User: The target is an HTH cro/C1-type domain-containing protein from Flavobacterium.

Target sequence: MEKSKEELDKEILLVAEKIKALRVKAGYTSYETFAFTNDINRVQYYRIEKGQNITLKTLIKVLKIHNLTLEEFFKDLQSY

Starting nanobody, numbered sequentially like the target: QVQLVESGGGLVQAGGSLRLSCAASGSDISIVLAGWYRQAPGKQREVVATSIGDRGTSYADSVKGRFTISRDNDKNTVDLQMNNLKPEDTADYYCRALLFSEDTRFSSYWGQGTQVTVSS

In silico complex, binder last:
Amino acid sequence: MEKSKEELDKEILLVAEKIKALRVKAGYTSYETFAFTNDINRVQYYRIEKGQNITLKTLIKVLKIHNLTLEEFFKDLQSY
Amino acid sequence: QVQLVESGGGLVQAGGSLRLSCAASGSDISIVLAGWYRQAPGKQREVVATSIGDRGTSYADSVKGRFTISRDNDKNTVDLQMNNLKPEDTADYYCRALLFSEDTRFSSYWGQGTQVTVSS
């Protein structure tokens, strides 16, 4: 087990969990319905929620759907 | 207003068990990331266990196999089951959580702490 790789993977998984939380709170129980409704490729969106490493451009696009800035999304960047 | 409230601390004999619970108060909130921390007298606060949604858990080496973190999404609680307790587990235990709500969006909170004392 590599500590630094595991810590990086953990942070990426946290981003994915936060994105999922935004979708669920917006009333979508299905990632397919969310992706369809917001004109996001379904496979791309699935990978985002599964913790694929994504570009900043992709993250910003998803956050705009939820009316969030990068600052708001990351305001609690403390170690867990 | 959002609060984290710990419960379940107390005095227990070595070898015993305790279950700590951390309840997130407030309407329409989700626990995104939660953890239990502890601080013994004269020592730095250390992470004991963490949970990211349903994706995974991690534990300090000193508690692996003895402590289990679990979540109840319906009750918005995060529990720490502590088995085979040792005197060195004596500490103040703190819940920390990253929560999501429509009012505050993503916000992180600490609980007030609950004392665990393990007597030999």
């Amino acid at each position: 087990m590599e500590k630094s790789k595991e810590e990086l993977d953990k942070e990426i998984l946290l981003v994915a969990e936060k994105i999922k939380a935004l979708r669920v709170k917006a009333g979508y129980t299905s990632y397919e319905t969310f992706a369809f409704t917001n004109d996001i490729n379904r496979v791309q969106y699935y990978r985002i929620e599964k913790g694929q490493n994504i570009t900043l451009k992709t993250l910003i696009k998803v956050l705009k759907i939820h009316n969030l800035t990068l600052e708001e999304f990351f305001k609690d960047l403390q170690s867990y | 207003q959002v609060q984290l409230v710990e419960s379940g601390g107390g005095l227990v004999q070595a070898g015993g068990s305790l279950r700590l619970s951390c309840a997130a108060s407030g309407s329409d909130i989700s626990i995104v990331l939660a953890g239990w921390y502890r601080q013994a007298p004269g020592k730095q606060r250390e992470v004991v266990a963490t949970s990211i949604g349903d994706r995974g858990t991690s534990y300090a080496d000193s508690v692996k196999g003895r402590f289990t973190i679990s979540r109840d999404n319906d009750k918005n609680t995060v529990d720490l089951q502590m088995n085979n307790l040792k005197p060195e587990d004596t500490a103040d235990y703190y819940c920390r959580a990253l929560l999501f709500s429509e009012d505050t969006r993503f916000s992180s909170y600490w609980g007030q702490g609950t004392q665990v004392t393990v007597s030999s």

Model: Every structure and outcome here comes from a structure prediction model, with no binding measured.

User: The first variant combines T50V and F100R. Binder T50, in CDR2, hydrogen-bonds to target K10, and F100, in CDR3, rests against target L22 and K25. What happens?

Model: Predicted affinity falls, so the starting design stays. The variant cannot be placed reliably. Valine lacks threonine's hydrogen-bonding hydroxyl, and arginine brings positive charge toward K25, so either could be responsible.

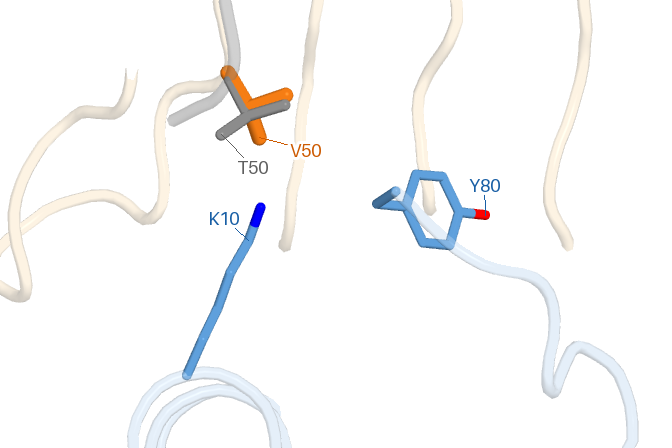
T50V near target K10 and Y80, overlaid on the earlier pose, with the old side chain gray, the new one orange and target residues blue. Throughout, dashed lines are the polar contacts of just the one model drawn; the text follows the consensus of the predictions, so the two can differ.

User: What about S58T in CDR2, where the serine only grazes target K10?

Model: Predicted binding is essentially unchanged, and the substitution is not kept. Threonine grazes K10 too, so its extra methyl group seems to add little.

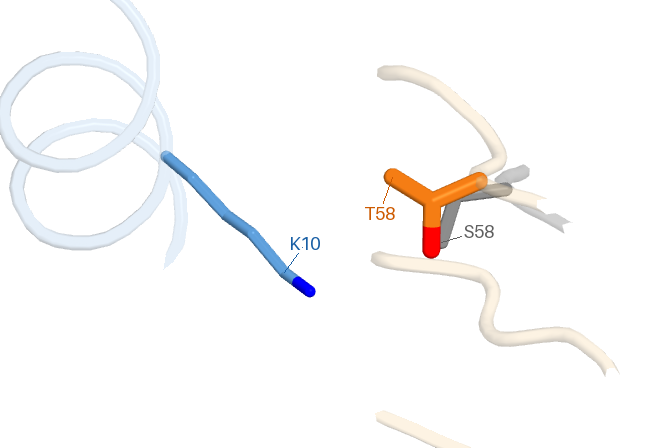
S58T beside target K10.

User: T104 in CDR3 hydrogen-bonds through its backbone to target K75. How does T104R fare?

Model: Predicted affinity holds about level, and the starting design remains. A backbone bond need not depend on the side chain, but this variant's pose is too uncertain to tell whether it survives.

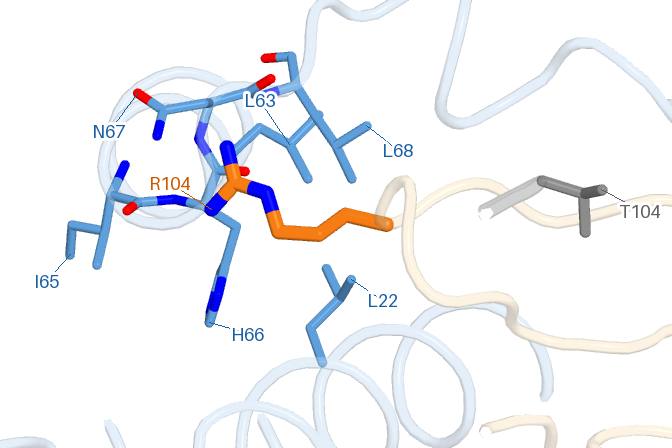
T104R overlaid on the earlier pose, near target L22, H66, N67 and L68.

User: Next are S30I and F100L. S30, in CDR1, brushes target K25, while F100 lies against L22 and K25.

Model: This variant is expected to be a much stronger binder and becomes the best design so far. I30 meets target A21, V24 and K25, and L100 covers A21, L22 and K25. Elsewhere, binder I52 gains target L14, while binder R55 loses its packing with A16 and E17 and nears the like-charged K50. The two aliphatic side chains probably suit this helix's nonpolar patch, including the hydrocarbon stem of K25, though their shares cannot be separated.

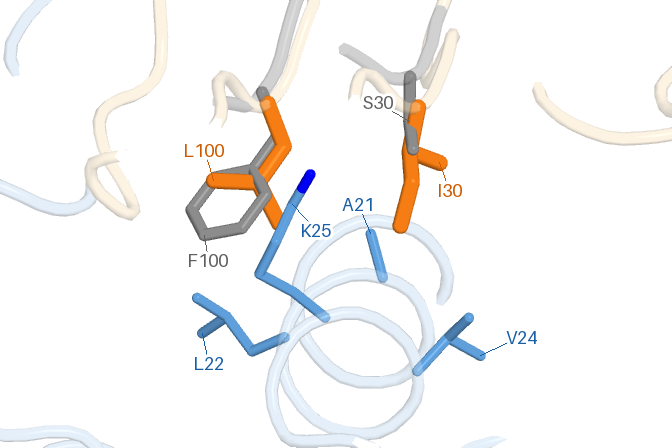
F100L and S30I with target A21, L22, V24 and K25.

User: With those in place, what does S101T do? This CDR3 serine has only slight contact with target K25.

Model: It is predicted to improve binding and is carried forward. The T101 backbone hydrogen-bonds to K25, binder T104 settles against that lysine, and binder Y37 meets target Y80. Since the bond involves the backbone, branched threonine may help by steadying the loop.

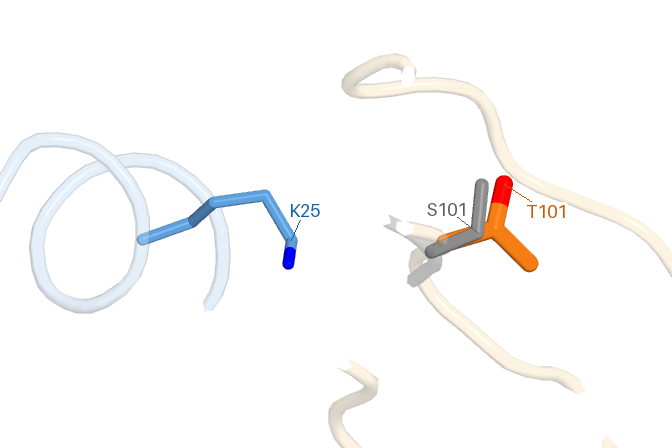
S101T beside target K25.

User: Now take G53N, D54N and F106D. In CDR2, G53 skims target E17 and D54 has no lasting contact. F106, in CDR3, nestles against target K18, L22 and F73.

Model: Together they are predicted to destabilize the complex severely and are dropped. No dependable pose emerges. Putting a charged aspartate against leucine and phenylalanine is a plausible cause, though the CDR2 substitutions may contribute.

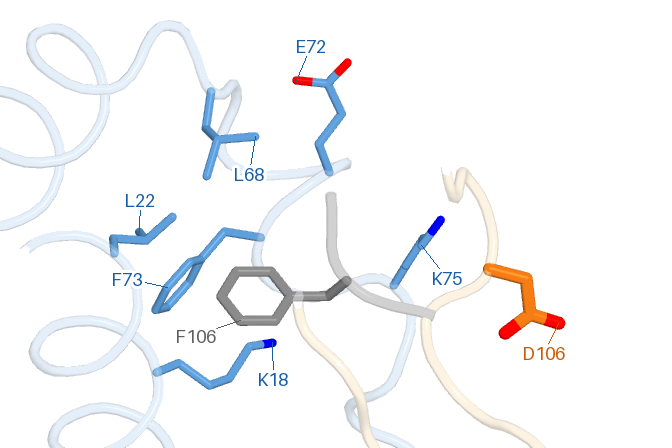
F106D overlaid on the earlier pose, near target K18, L22, E72 and F73.

User: And G53K with F106L, replacing the same glycine near target E17 and the same ring on K18, L22 and F73?

Model: Predicted affinity falls sharply, so neither is kept. The binding arrangement is again uncertain. Leucine is hydrophobic but may fill the site less well than a flat ring. However, both this variant and the previous one remove G53, whose backbone freedom could matter.

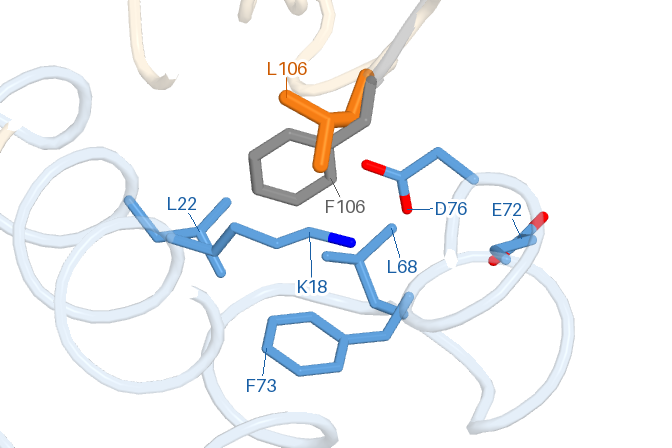
F106L overlaid on the earlier pose, near target K18, L22, F73 and D76.

User: In the best design so far, R105 of CDR3 forms a salt bridge with target E72. What comes of R105I?

Model: The variant is expected to be a weaker binder and is set aside. I105 finds no steady partner. Binder S108 gains a hydrogen bond to target Y80, but binder Y37, L98 and T104 lose their packing with Y80, K18 and K25, respectively. The salt bridge probably helps hold CDR3 in position.

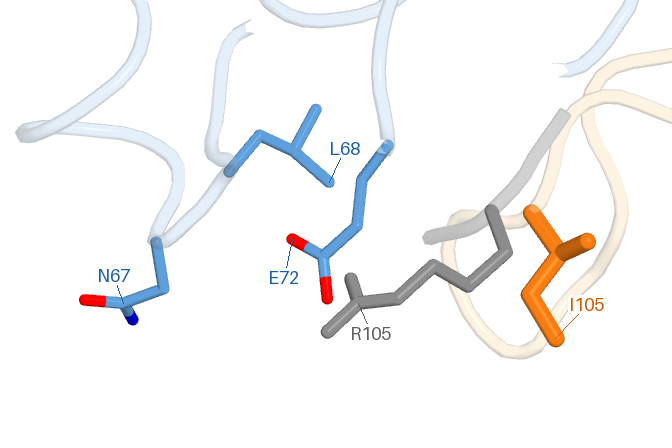
R105I near target N67, L68 and E72.

User: Suppose L98R is paired with R105G. L98, in CDR3, leans on target K18, and R105 pairs with E72.

Model: That is predicted to impair binding greatly, and both are discarded. The model settles on no trustworthy pose. Glycine cannot make the salt bridge, and R98 would put positive charge beside K18, which may compound the loss.

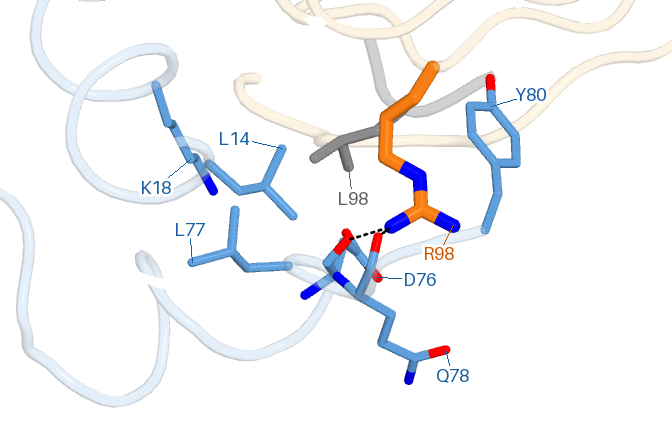
L98R near target L14, K18, D76 and Y80.

User: How about L33F with L98E? L33, in CDR1, contacts target L14, and L98 contacts K18.

Model: Predicted affinity rises, making this the best design so far. F33 lies against target Y80, while E98 keeps the K18 contact and adds a salt bridge. Aromatic packing and complementary charge are both plausible gains, but neither is tested alone.

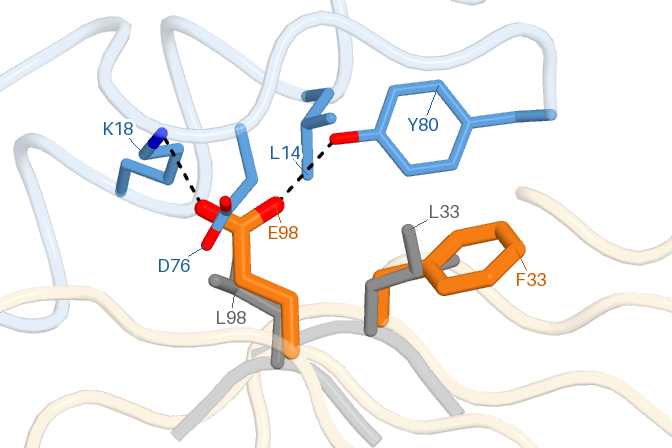
L98E and L33F with target L14, K18, D76 and Y80.

User: Next come F33V and S108Y. F33 sits against target Y80, and S108, in CDR3, against D76.

Model: The pair is predicted to destabilize the complex and is not adopted. V33 touches L14 and Y80, and Y108 touches D76 and Y80. Those wider contacts do not explain the decline, though valine may replace an aromatic ring poorly.

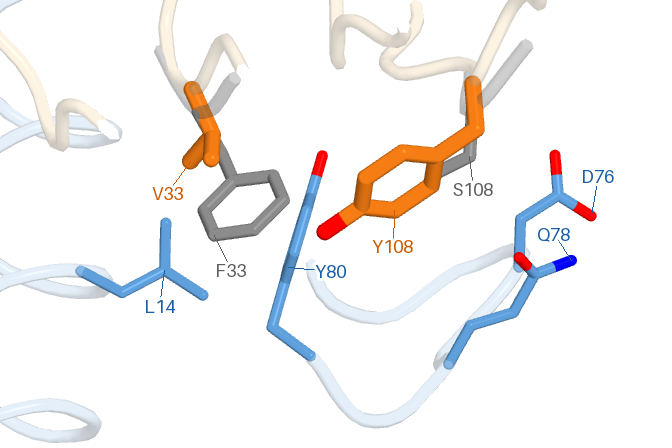
S108Y and F33V with target L14, D76, Q78 and Y80.

User: What about F33S and F106Y, changing the rings that meet target Y80 and the K18, L22 and F73 cluster?

Model: This is expected to be a far weaker binder, so both phenylalanines stay. S33 only brushes L14 and Y80. Y106 keeps K18 but trades L22 and F73 for D76 and L77, and binder S108 loses its packing with D76. Serine is probably too small, and tyrosine's hydroxyl may steer the ring away from its nonpolar site.

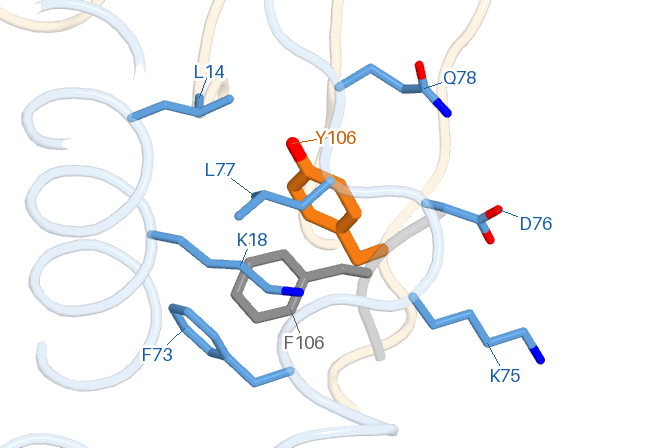
F106Y near target K18, F73, D76 and L77.

User: Consider G56S with R96V. G56, in CDR2, is marginally in contact with target L13, as R96, in CDR3, is with Q78, S79 and Y80.

Model: Predicted affinity drops steeply, and the variant is rejected. S56 skims K10 and L13, while V96 has no persistent contact. Such light contacts hardly explain the size of the drop. Arginine's reach and charge, or glycine's flexibility, may matter.

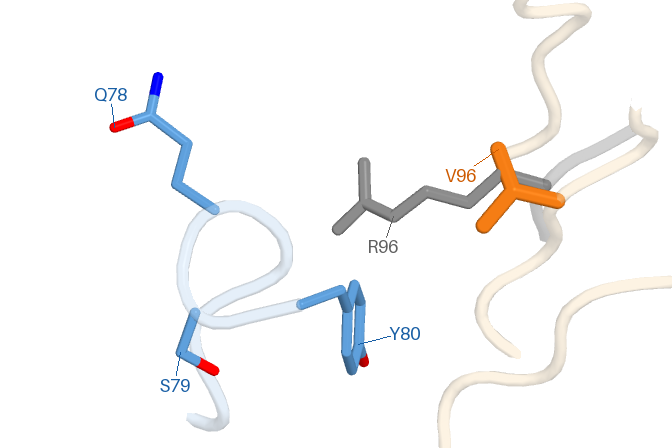
R96V near target Q78, S79 and Y80.

User: Now T57I, E102R and T104G. T57, in CDR2, has no steady target contact. In CDR3, E102 grazes target K25, and T104 grazes L22, K25 and L68.

Model: The trio is predicted to stabilize the complex and becomes the best design so far. Each new residue has the same sparse contacts as before, and binder S58 loses a hydrogen bond it had made to target K10, so contacts do not account for the gain. Glycine might let CDR3 bend more comfortably, but no substitution can be singled out.

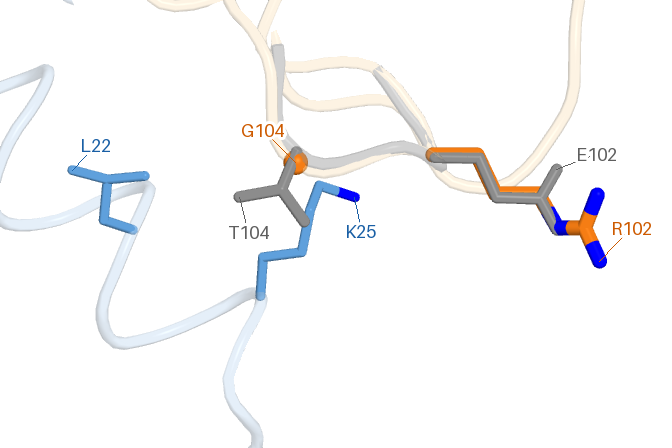
T104G and E102R near target L22 and K25.

User: V32, in CDR1, is tucked against target E17 and K18. What does V32E do?

Model: It is predicted to impair binding badly, so valine stays. No reliable pose is found. Although glutamate might pair with K18, it would also sit near E17 and bury a charge where valine probably covers the hydrocarbon parts of both residues.

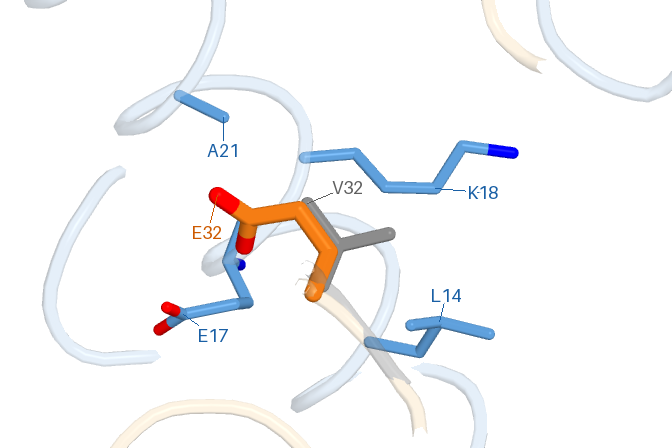
V32E overlaid on the earlier pose, near target L14, E17, K18 and A21.

User: And G56P with G104I? G56 lightly touches target L13, and G104 lightly touches L22, K25 and L68.

Model: Predicted affinity falls a long way, and both glycines are retained. The placement is uncertain. Proline restricts the backbone and isoleucine adds branched bulk, so either could distort its loop. Arginine made little difference at 104 in the starting design, so size alone is an incomplete explanation.

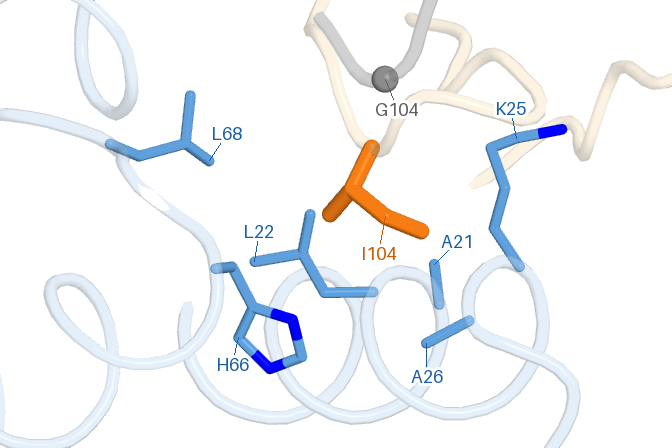
G104I overlaid on the earlier pose, near target L22, K25, H66 and L68.

User: What of R96Y and L100M? R96 now forms a salt bridge with target D76 and lies along Q78, while L100 covers A21, L22 and K25.

Model: A much weaker binder is expected, and the pair is dropped. There is no convincing pose to inspect. Tyrosine gives up the charge that pairs with D76, and flexible methionine may fit less snugly than leucine, but the blame cannot be divided.

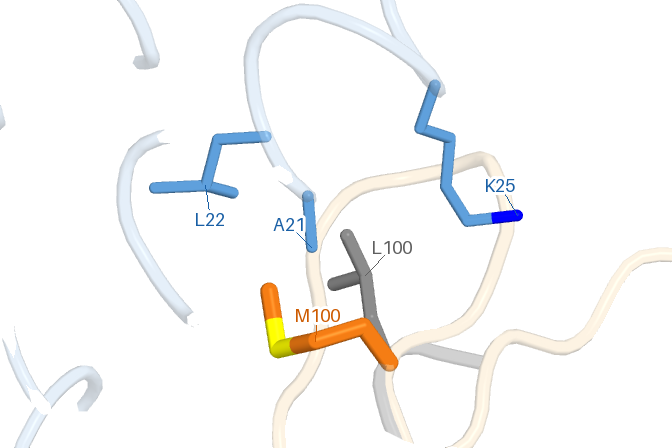
L100M overlaid on the earlier pose, near target A21, L22 and K25.

User: Take I30F with F106Y. I30 contacts target A21, V24 and K25, and F106 contacts K18, L22 and F73.

Model: These are predicted to destabilize the complex greatly and are not kept. F30 shifts to E17, K20, A21 and V24, and Y106 again moves to K18, D76 and L77. Binder E98 leaves target K18 for Q78, losing its salt bridge, and binder D28 loses its bridge to K25. The repeated shift suggests tyrosine fits poorly at 106, although F30 may add to the disruption.

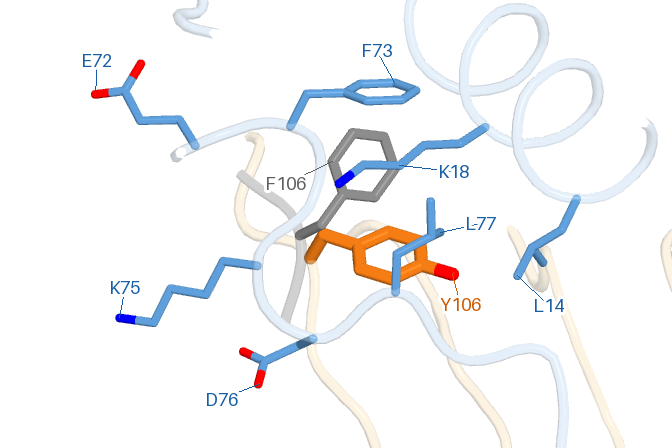
F106Y near target K18, F73, D76 and L77.

User: How do V32T, G104A and R105Y fare? V32 rests on target E17 and K18, G104 skims L22, K25 and L68, and R105 lies against E72 in a salt bridge.

Model: Predicted affinity falls, leaving the best design so far in place. T32 holds only K18, A104 skims K25 and L68, and Y105 has no lasting partner. Hydrogen bonds from binder S58 to target K10 and from the T101 backbone to K25 return, apparently without compensating. Losing the E72 bridge probably contributes, as with R105I.

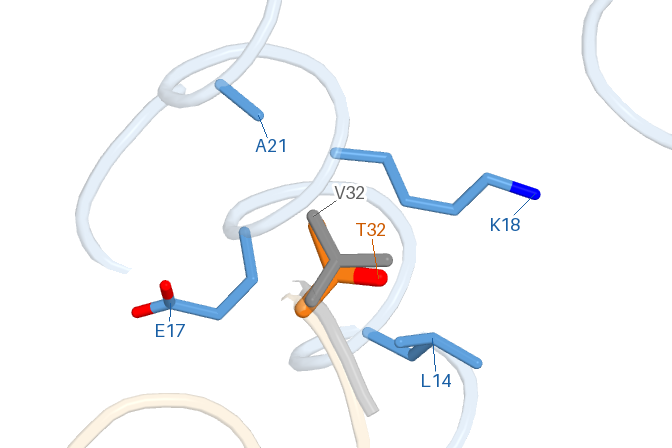
V32T near target L14, E17, K18 and A21.

User: Which design is best overall?

Model: The one carrying S30I, L33F, T57I, L98E, F100L, S101T, E102R and T104G. It is expected to be a far stronger binder than the start, and its interface is modelled with confidence.

Its sequence is: QVQLVESGGGLVQAGGSLRLSCAASGSDIIIVFAGWYRQAPGKQREVVATSIGDRGISYADSVKGRFTISRDNDKNTVDLQMNNLKPEDTADYYCRAELLTRDGRFSSYWGQGTQVTVSS

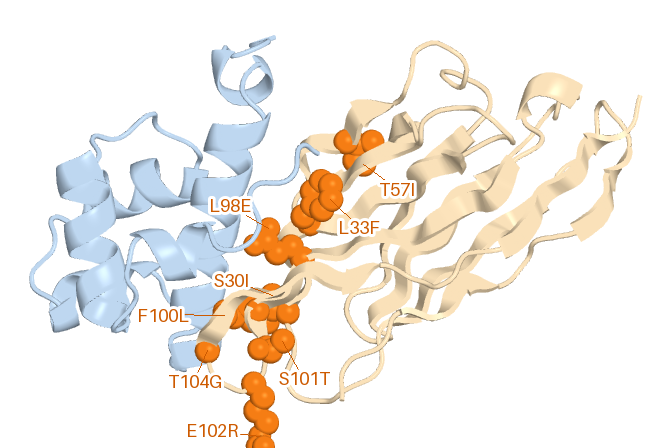
The final complex, with the target pale blue, the binder pale orange and side chains that differ from the start as orange spheres.

User: What does this target want from a binder?

Model: The predictions favor nonpolar side chains along the target helix running from K10 to K25. Binder I30 and L100 cover the patch around A21, V32 lies on E17 and K18, and I52 spans K10, L13, L14 and E17. Phenylalanine is favored at binder 106, against target K18, L22 and F73, and at 33, against Y80.

Around these, they favor complementary charges: binder D28 with target K25, E98 with K18, R55 with E17, R96 with D76 and R105 with E72. Binder S108 adds a hydrogen bond to D76, and threonine is preferred to serine at 101.

The clearest things to avoid are glutamate at binder 32 and loss of the arginine at 105, each tested alone. Variants that replace F106 or R96, shrink F33, put arginine at 98 or 100, or give up glycine at 53, 56 or 104 also have lower predicted affinity, but those substitutions come in combinations, so each warning is less certain.